Q: The target is a cupin type-2 domain-containing protein: MEIMKEKLSDAIKIQEKSIVSRQIIKKPSGNITLFAFDKDESLTEHTSPYEALVQIVKGRMTVTIGGNTFQVEEGEIILLPPNIPHGLVALEQTVMLLTMIK

The starting nanobody, numbered sequentially like the target, is: QVQLQESGGGLVQPGGSLRLSCAASGFTLSDYSMSWVRQAPGEGREWVSGISAGGDNTDYADSVKGRFTIARDNVKNTLYLLMDSLKSDDTAVYYCAKALGRILSVNADFLDSWGQGTQVTVSS

Predicted structure:
Amino acid sequence: MEIMKEKLSDAIKIQEKSIVSRQIIKKPSGNITLFAFDKDESLTEHTSPYEALVQIVKGRMTVTIGGNTFQVEEGEIILLPPNIPHGLVALEQTVMLLTMIK
Amino acid sequence: QVQLQESGGGLVQPGGSLRLSCAASGFTLSDYSMSWVRQAPGEGREWVSGISAGGDNTDYADSVKGRFTIARDNVKNTLYLLMDSLKSDDTAVYYCAKALGRILSVNADFLDSWGQGTQVTVSS
Repeated sequence: MEIMKEKLSDAIKIQEKSIVSRQIIKKPSGNITLFAFDKDESLTEHTSPYEALVQIVKGRMTVTIGGNTFQVEEGEIILLPPNIPHGLVALEQTVMLLTMIK
Repeated sequence: QVQLQESGGGLVQPGGSLRLSCAASGFTLSDYSMSWVRQAPGEGREWVSGISAGGDNTDYADSVKGRFTIARDNVKNTLYLLMDSLKSDDTAVYYCAKALGRILSVNADFLDSWGQGTQVTVSS
């Protein structure tokens, strides 16, 4: 494992009409992944058996959890509980860090 | 309903080549990033290769880089994996998988649909 020091908003580039990801840590016990969403890009509603933490590094996102809608902004987090349907839509160009615990 | 059907597997000698196909239905292939994932006997699933929704970006696991090529045909709604210089370590069931969106990720946690798989066996 190499030493890494980067400003998160600079560690990944927004690409047009896409979501780009960069895996920071991957282990059987969990992963930490950086995402860059172009405006209006989304992760389709789905469930996961694992707890996940969404941290908004830059931008703004709508997160739907179990039919409830939350707007999550720069500097905020939201927890995605296991086994509850959820989806995410970027309201503007957004960088988010996702931590998944298995 | 999303459906993915892999084909093109078989028995091949070391150094040989195969082309895998994945026929997609129930969704528009060009709206999602797509991946190939493999599972050898007694092992977990290993991400092999991915291609962005627009096709501009491809990525490969280090173990296959330079030997495998991922491609898509959005008109035929079909994903391909061209496998060259095959080794015994490539023996596995190969699955085609749809991402949750336009995301190209090496992480199988962001893939939500799988085909039934096609067996690739590399043996002398």

A: All structures and binding outcomes here are computed predictions, not measurements.

Q: Would L100V be a step backward for this binder?

A: Yes, predicted binding worsens. In the binder's CDR3 loop, Leu100 rests against target Leu43 and His46, and its backbone hydrogen-bonds to Thr44. With valine there is no reliable bound pose, perhaps because the shorter side chain cannot reach that patch.

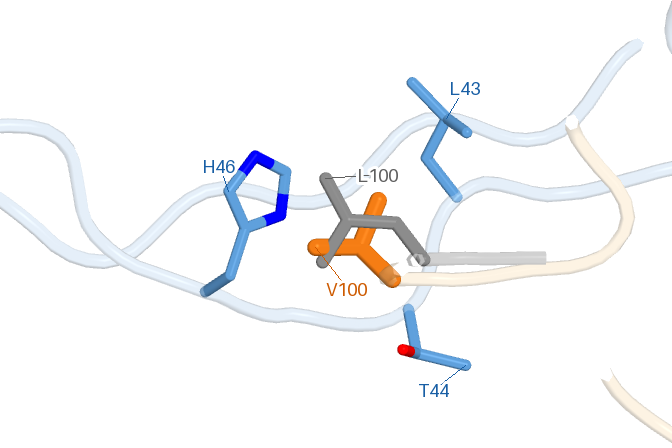
L100V beside target Leu43, Thr44 and His46, with the old side chain gray, the new one orange and target residues blue. Throughout, dashed lines are the polar contacts of just the one model drawn; the text counts only contacts that most of the models share.

Q: What happens to affinity when V106S/N107D is introduced?

A: Predicted affinity rises sharply, making this design the baseline. CDR3 position 106 has no lasting target contact before or after. Binder Asn107 grazes target Gln23, Asn31 and Thr33, while aspartate grazes only the first two. Binder Leu104 also loses a backbone hydrogen bond to target Ile19. These contacts don't explain the gain, and this design alone cannot credit either swap.

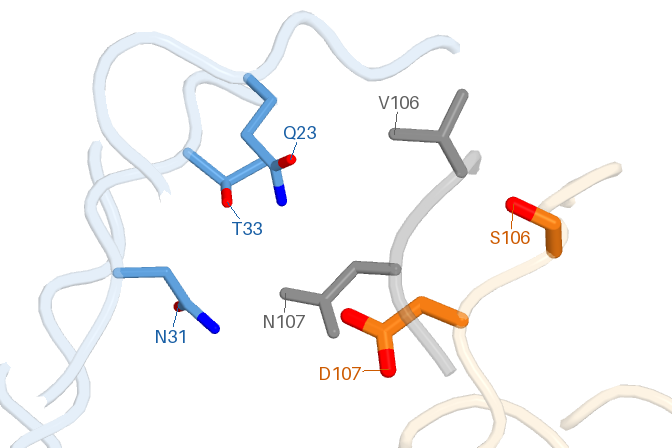
V106S/N107D with target Gln23, Asn31 and Thr33.

Q: Is L100I bad news for binding?

A: Yes, modelled binding suffers badly. Leucine's fit against target Leu43 and His46 gives way to an uncertain pose. Isoleucine is just as large and greasy but branches nearer the backbone, which suggests that shape matters here.

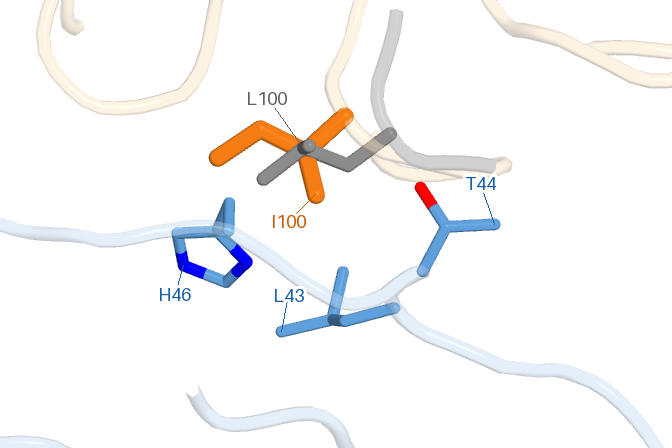
L100I with target Leu43, Thr44 and His46.

Q: Does L100N/D112H raise, lower or preserve binding?

A: It lowers predicted binding greatly, and the binder cannot be placed with confidence. Binder Asp112, also in CDR3, has no stable target contact to lose, so replacing Leu100's hydrophobic side chain with an amide is the likelier cause, though the swaps aren't separated.

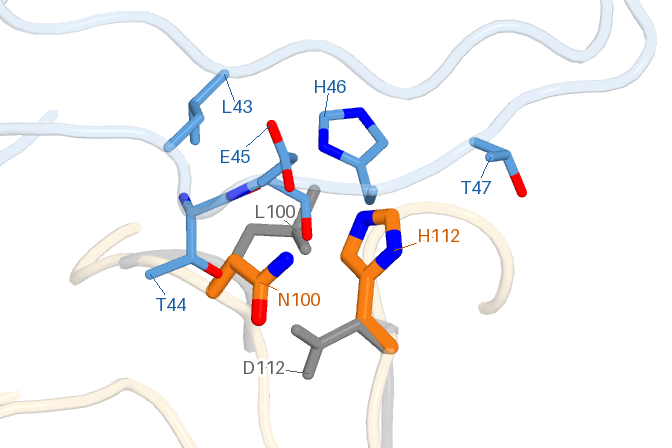
L100N/D112H laid onto the baseline's pose, with target Leu43 through Thr47.

Q: Does F110W leave the target bound more firmly than the baseline does?

A: No, about as firmly in the prediction, so phenylalanine stays. Either ring at this CDR3 position lies against Phe35, Leu43 and Leu98 on the target's strands. That hydrophobic surface seems to accept the larger ring without rewarding it.

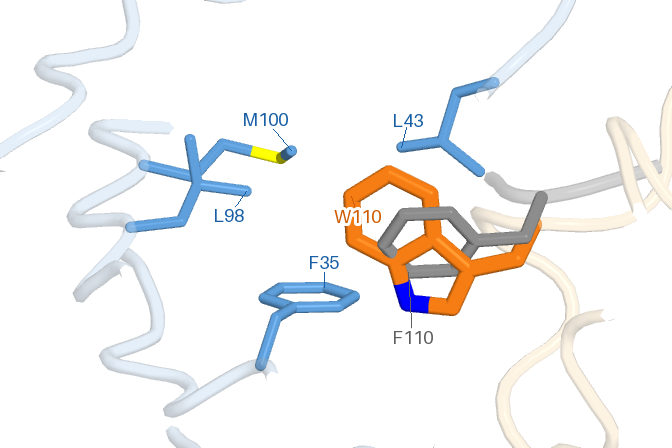
F110W with target Phe35, Leu43, Leu98 and Met100.

Q: Does binding survive D107N intact?

A: Yes, and it is predicted to improve, giving a new baseline. Where aspartate only brushes target Gln23 and Asn31, asparagine hydrogen-bonds to Gln23, plausibly because its amide can donate as well as accept. Binder Ile103 also gains packing against target Ser21, and binder Phe110 against target Thr33. This design differs from the start only by V106S, so that swap accounts for the net gain.

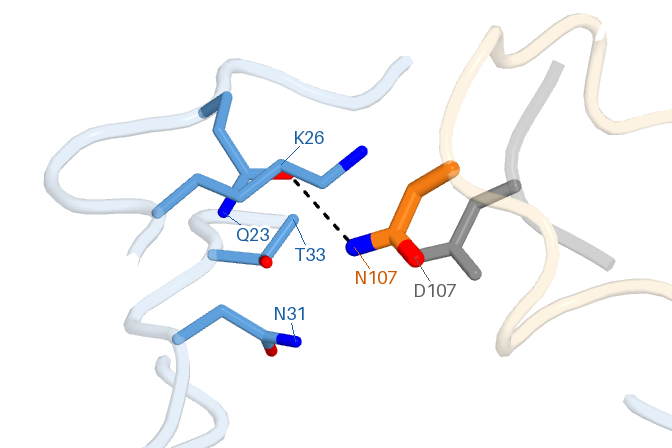
D107N with target Gln23, Lys26, Asn31 and Thr33.

Q: Would L100N/I103L be a step backward?

A: Yes, computed binding worsens greatly. In the baseline, CDR3's Ile103 sits against target Ile19, Ser21 and Phe35, while binder Leu100 covers target Leu43 and His46. The variant has no trustworthy pose. Both designs containing L100N fare poorly, which casts suspicion on it, but neither isolates it.

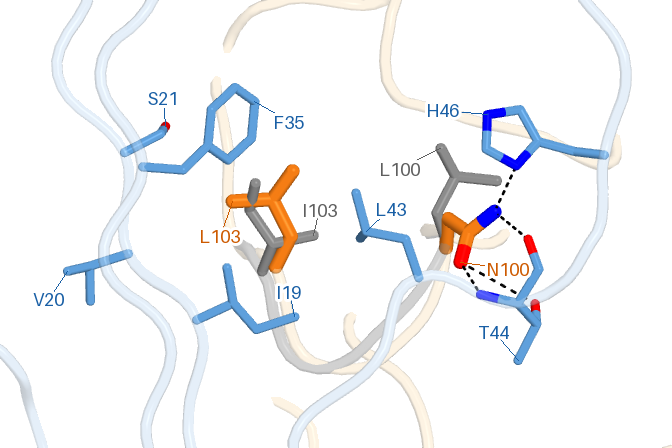
L100N/I103L with target Ile19, Ser21, Phe35, Leu43 and His46.

Q: What happens to affinity with D109W?

A: Expected affinity falls steeply. CDR3's Asp109 forms a salt bridge with target Lys102, hydrogen-bonds to Asn31 and touches Met100. Tryptophan leaves the pose unresolved, probably because it removes the charge pairing and adds considerable bulk.

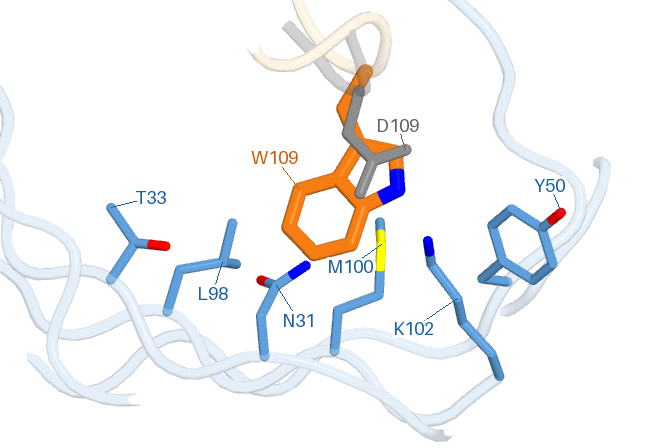
D109W with target residues including Asn31, Met100 and Lys102.

Q: Is L100Y bad news for binding?

A: Yes, predicted binding suffers heavily, and no dependable pose emerges. Tyrosine's long, rigid ring may not fit where leucine nestles against target Leu43 and His46.

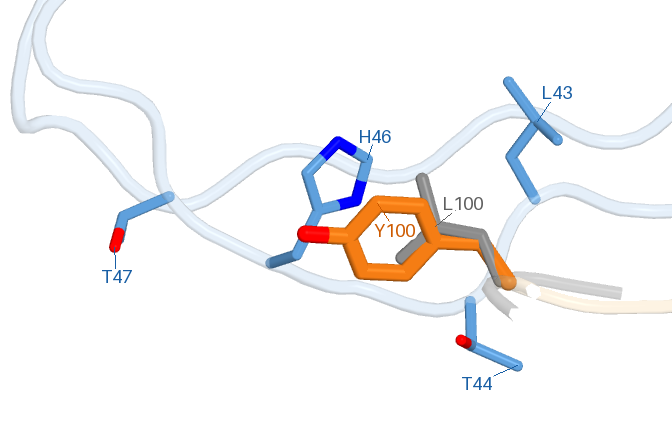
L100Y with target Leu43, Thr44, His46 and Thr47.

Q: Does F110I raise, lower or preserve binding?

A: It lowers modelled binding greatly. Binder Phe110 spans target Thr33, Phe35 and Leu98, whereas isoleucine reaches only Phe35. Binder Ile103 also loses target Ser21, and binder Asn107 loses its hydrogen bond to target Gln23. A broad ring may help seat the neighboring loop residues.

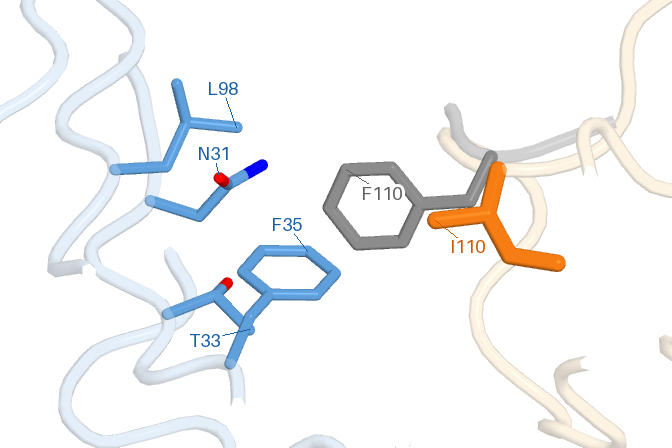
F110I with target Asn31, Thr33, Phe35 and Leu98.

Q: Does L100D leave the target bound more firmly?

A: No, far less firmly by prediction, with no convincing bound arrangement. Aspartate puts a charge where leucine meets target Leu43 and His46, likely sacrificing hydrophobic contact while being costly to strip of water.

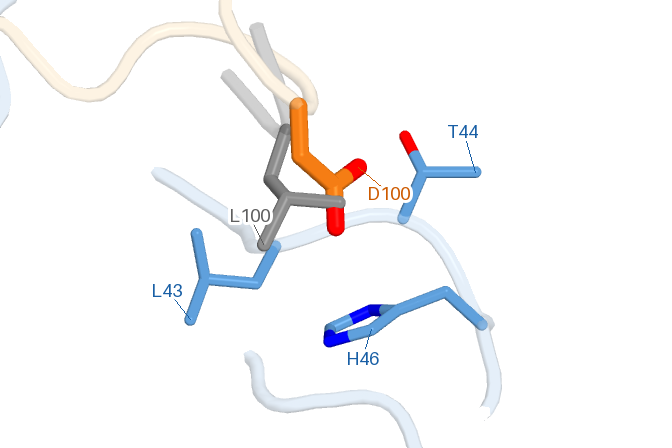
L100D with target Leu43, Thr44 and His46.

Q: Does binding survive F110W intact now that the baseline has Asn107?

A: Yes, predicted binding is about unchanged, and the baseline stays. Tryptophan keeps target Phe35 and Leu98 and trades Thr33 for Met100, while binder Ile103 loses target Ser21. Again, the two aromatic rings seem to cover this surface comparably.

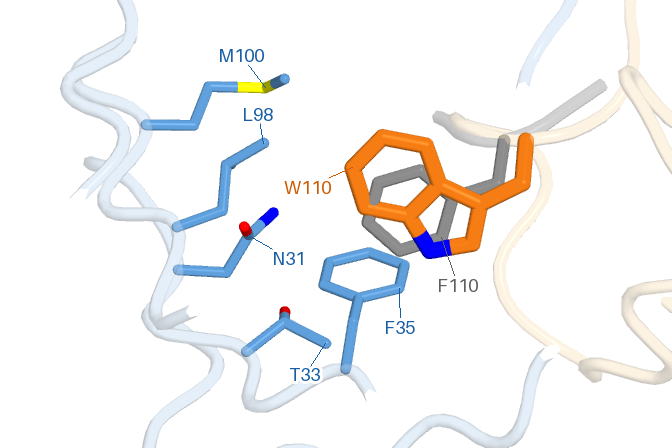
F110W with target Asn31, Thr33, Phe35, Leu98 and Met100.

Q: Would L100S be a step backward?

A: Yes, a large one for computed binding, and the pose becomes uncertain. Small, polar serine probably cannot replace leucine's packing against target Leu43 and His46.

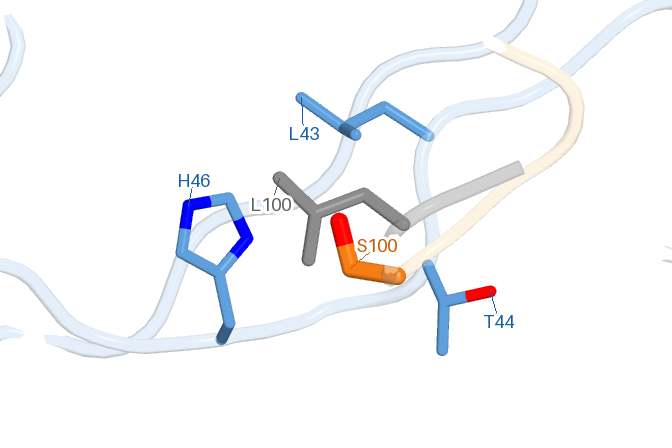
L100S with target Leu43, Thr44 and His46.

Q: What happens to affinity when S106D is introduced?

A: Predicted affinity holds roughly steady, so serine stays. Both residues only skim target Lys26. Aspartate could in principle pair with that lysine, but no salt bridge appears.

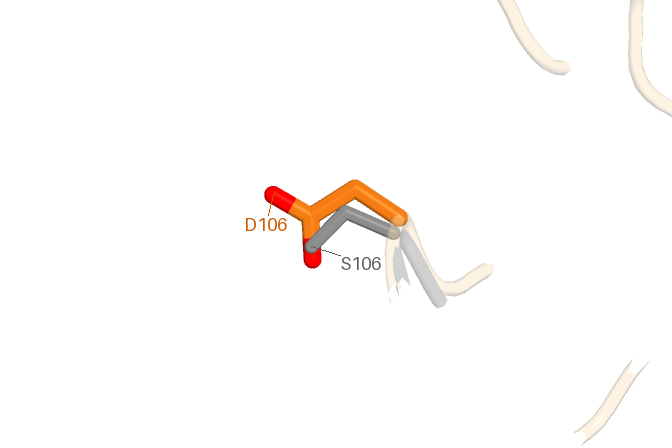
S106D, with no target residue close enough to be drawn.

Q: Is F110V bad news for binding?

A: Yes, modelled binding suffers. Valine keeps target Phe35 but loses Thr33 and Leu98. As with isoleucine, the binder also loses Ile103's contact with target Ser21 and Asn107's hydrogen bond to target Gln23. A small branched side chain appears unable to stand in for the ring.

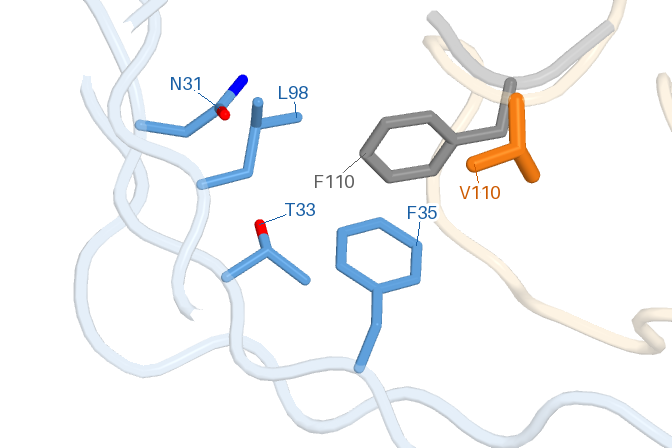
F110V with target Asn31, Thr33, Phe35 and Leu98.

Q: Does R102N raise, lower or preserve binding?

A: It raises predicted binding and joins the baseline. CDR3's Arg102 has a salt bridge with target Glu41 and a backbone hydrogen bond with Ile19. Asparagine gives up the bridge, keeps the backbone bond, hydrogen-bonds to the backbone of target Lys17 and leans against Ser18. Elsewhere, Tyr32 in the binder's CDR1 gains contact with target Thr44, while binder Leu100 loses one of its hydrogen bonds to that residue. The compact amide's fit against the target's loop may outweigh the lost charge pair.

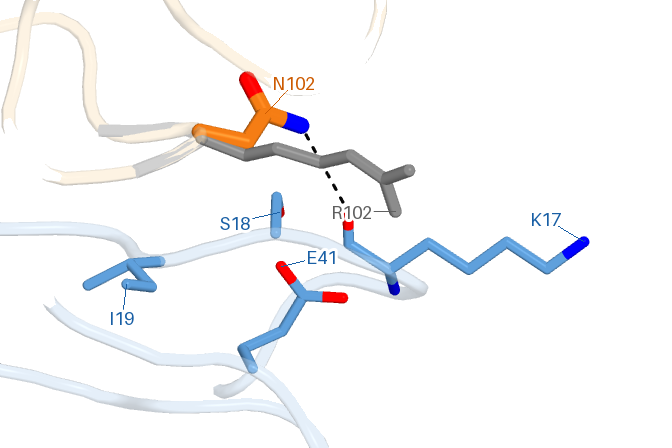
R102N with target Lys17, Ser18, Ile19 and Glu41.

Q: Does I103L alone leave the target bound more firmly than the baseline does?

A: Yes, more firmly in the prediction, so the swap is kept. Leucine meets the same target residues as isoleucine: Ile19, Ser21 and Phe35. The contacts therefore don't explain the gain, though leucine's branching may fit better. This also points to L100N as the problem in L100N/I103L, although the baseline has since changed.

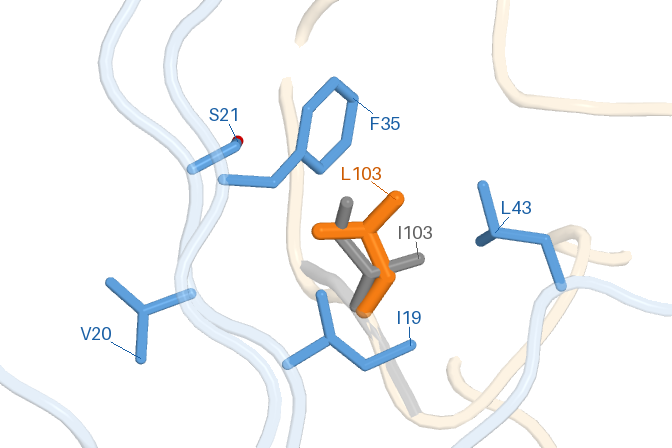
I103L with target Ile19, Val20, Ser21, Phe35 and Leu43.

Q: Which design is best overall?

A: The one carrying R102N/I103L/V106S, which has a confidently modelled interface and is predicted to bind far better than the start: QVQLQESGGGLVQPGGSLRLSCAASGFTLSDYSMSWVRQAPGEGREWVSGISAGGDNTDYADSVKGRFTIARDNVKNTLYLLMDSLKSDDTAVYYCAKALGNLLSSNADFLDSWGQGTQVTVSS

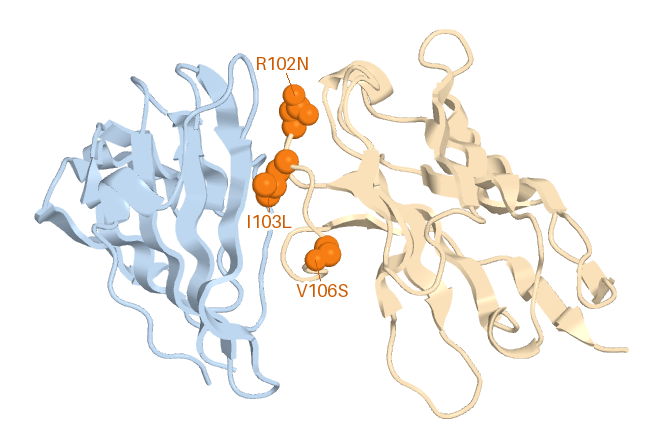
The whole final complex, with the target pale blue, the binder pale orange and side chains that differ from the start as orange spheres.

Q: What does this target want from a binder?

A: The predictions favor an interface carried by CDR3, with three hydrophobic anchors. These are leucine at 100 against target Leu43 and His46, leucine at 103 against target Ile19, Ser21 and Phe35, and phenylalanine or tryptophan at 110 over target Phe35 and Leu98.

Around them, the predictions favor polar side chains: asparagine at 102 for target Lys17 through Ile19, asparagine at 107 for target Gln23, and aspartate at 109 for target Asn31 and Lys102. Position 106 does well with serine or aspartate despite little contact.

They argue against valine at 106, tryptophan at 109, small branched residues at 110, and every replacement tried for binder Leu100, even isoleucine.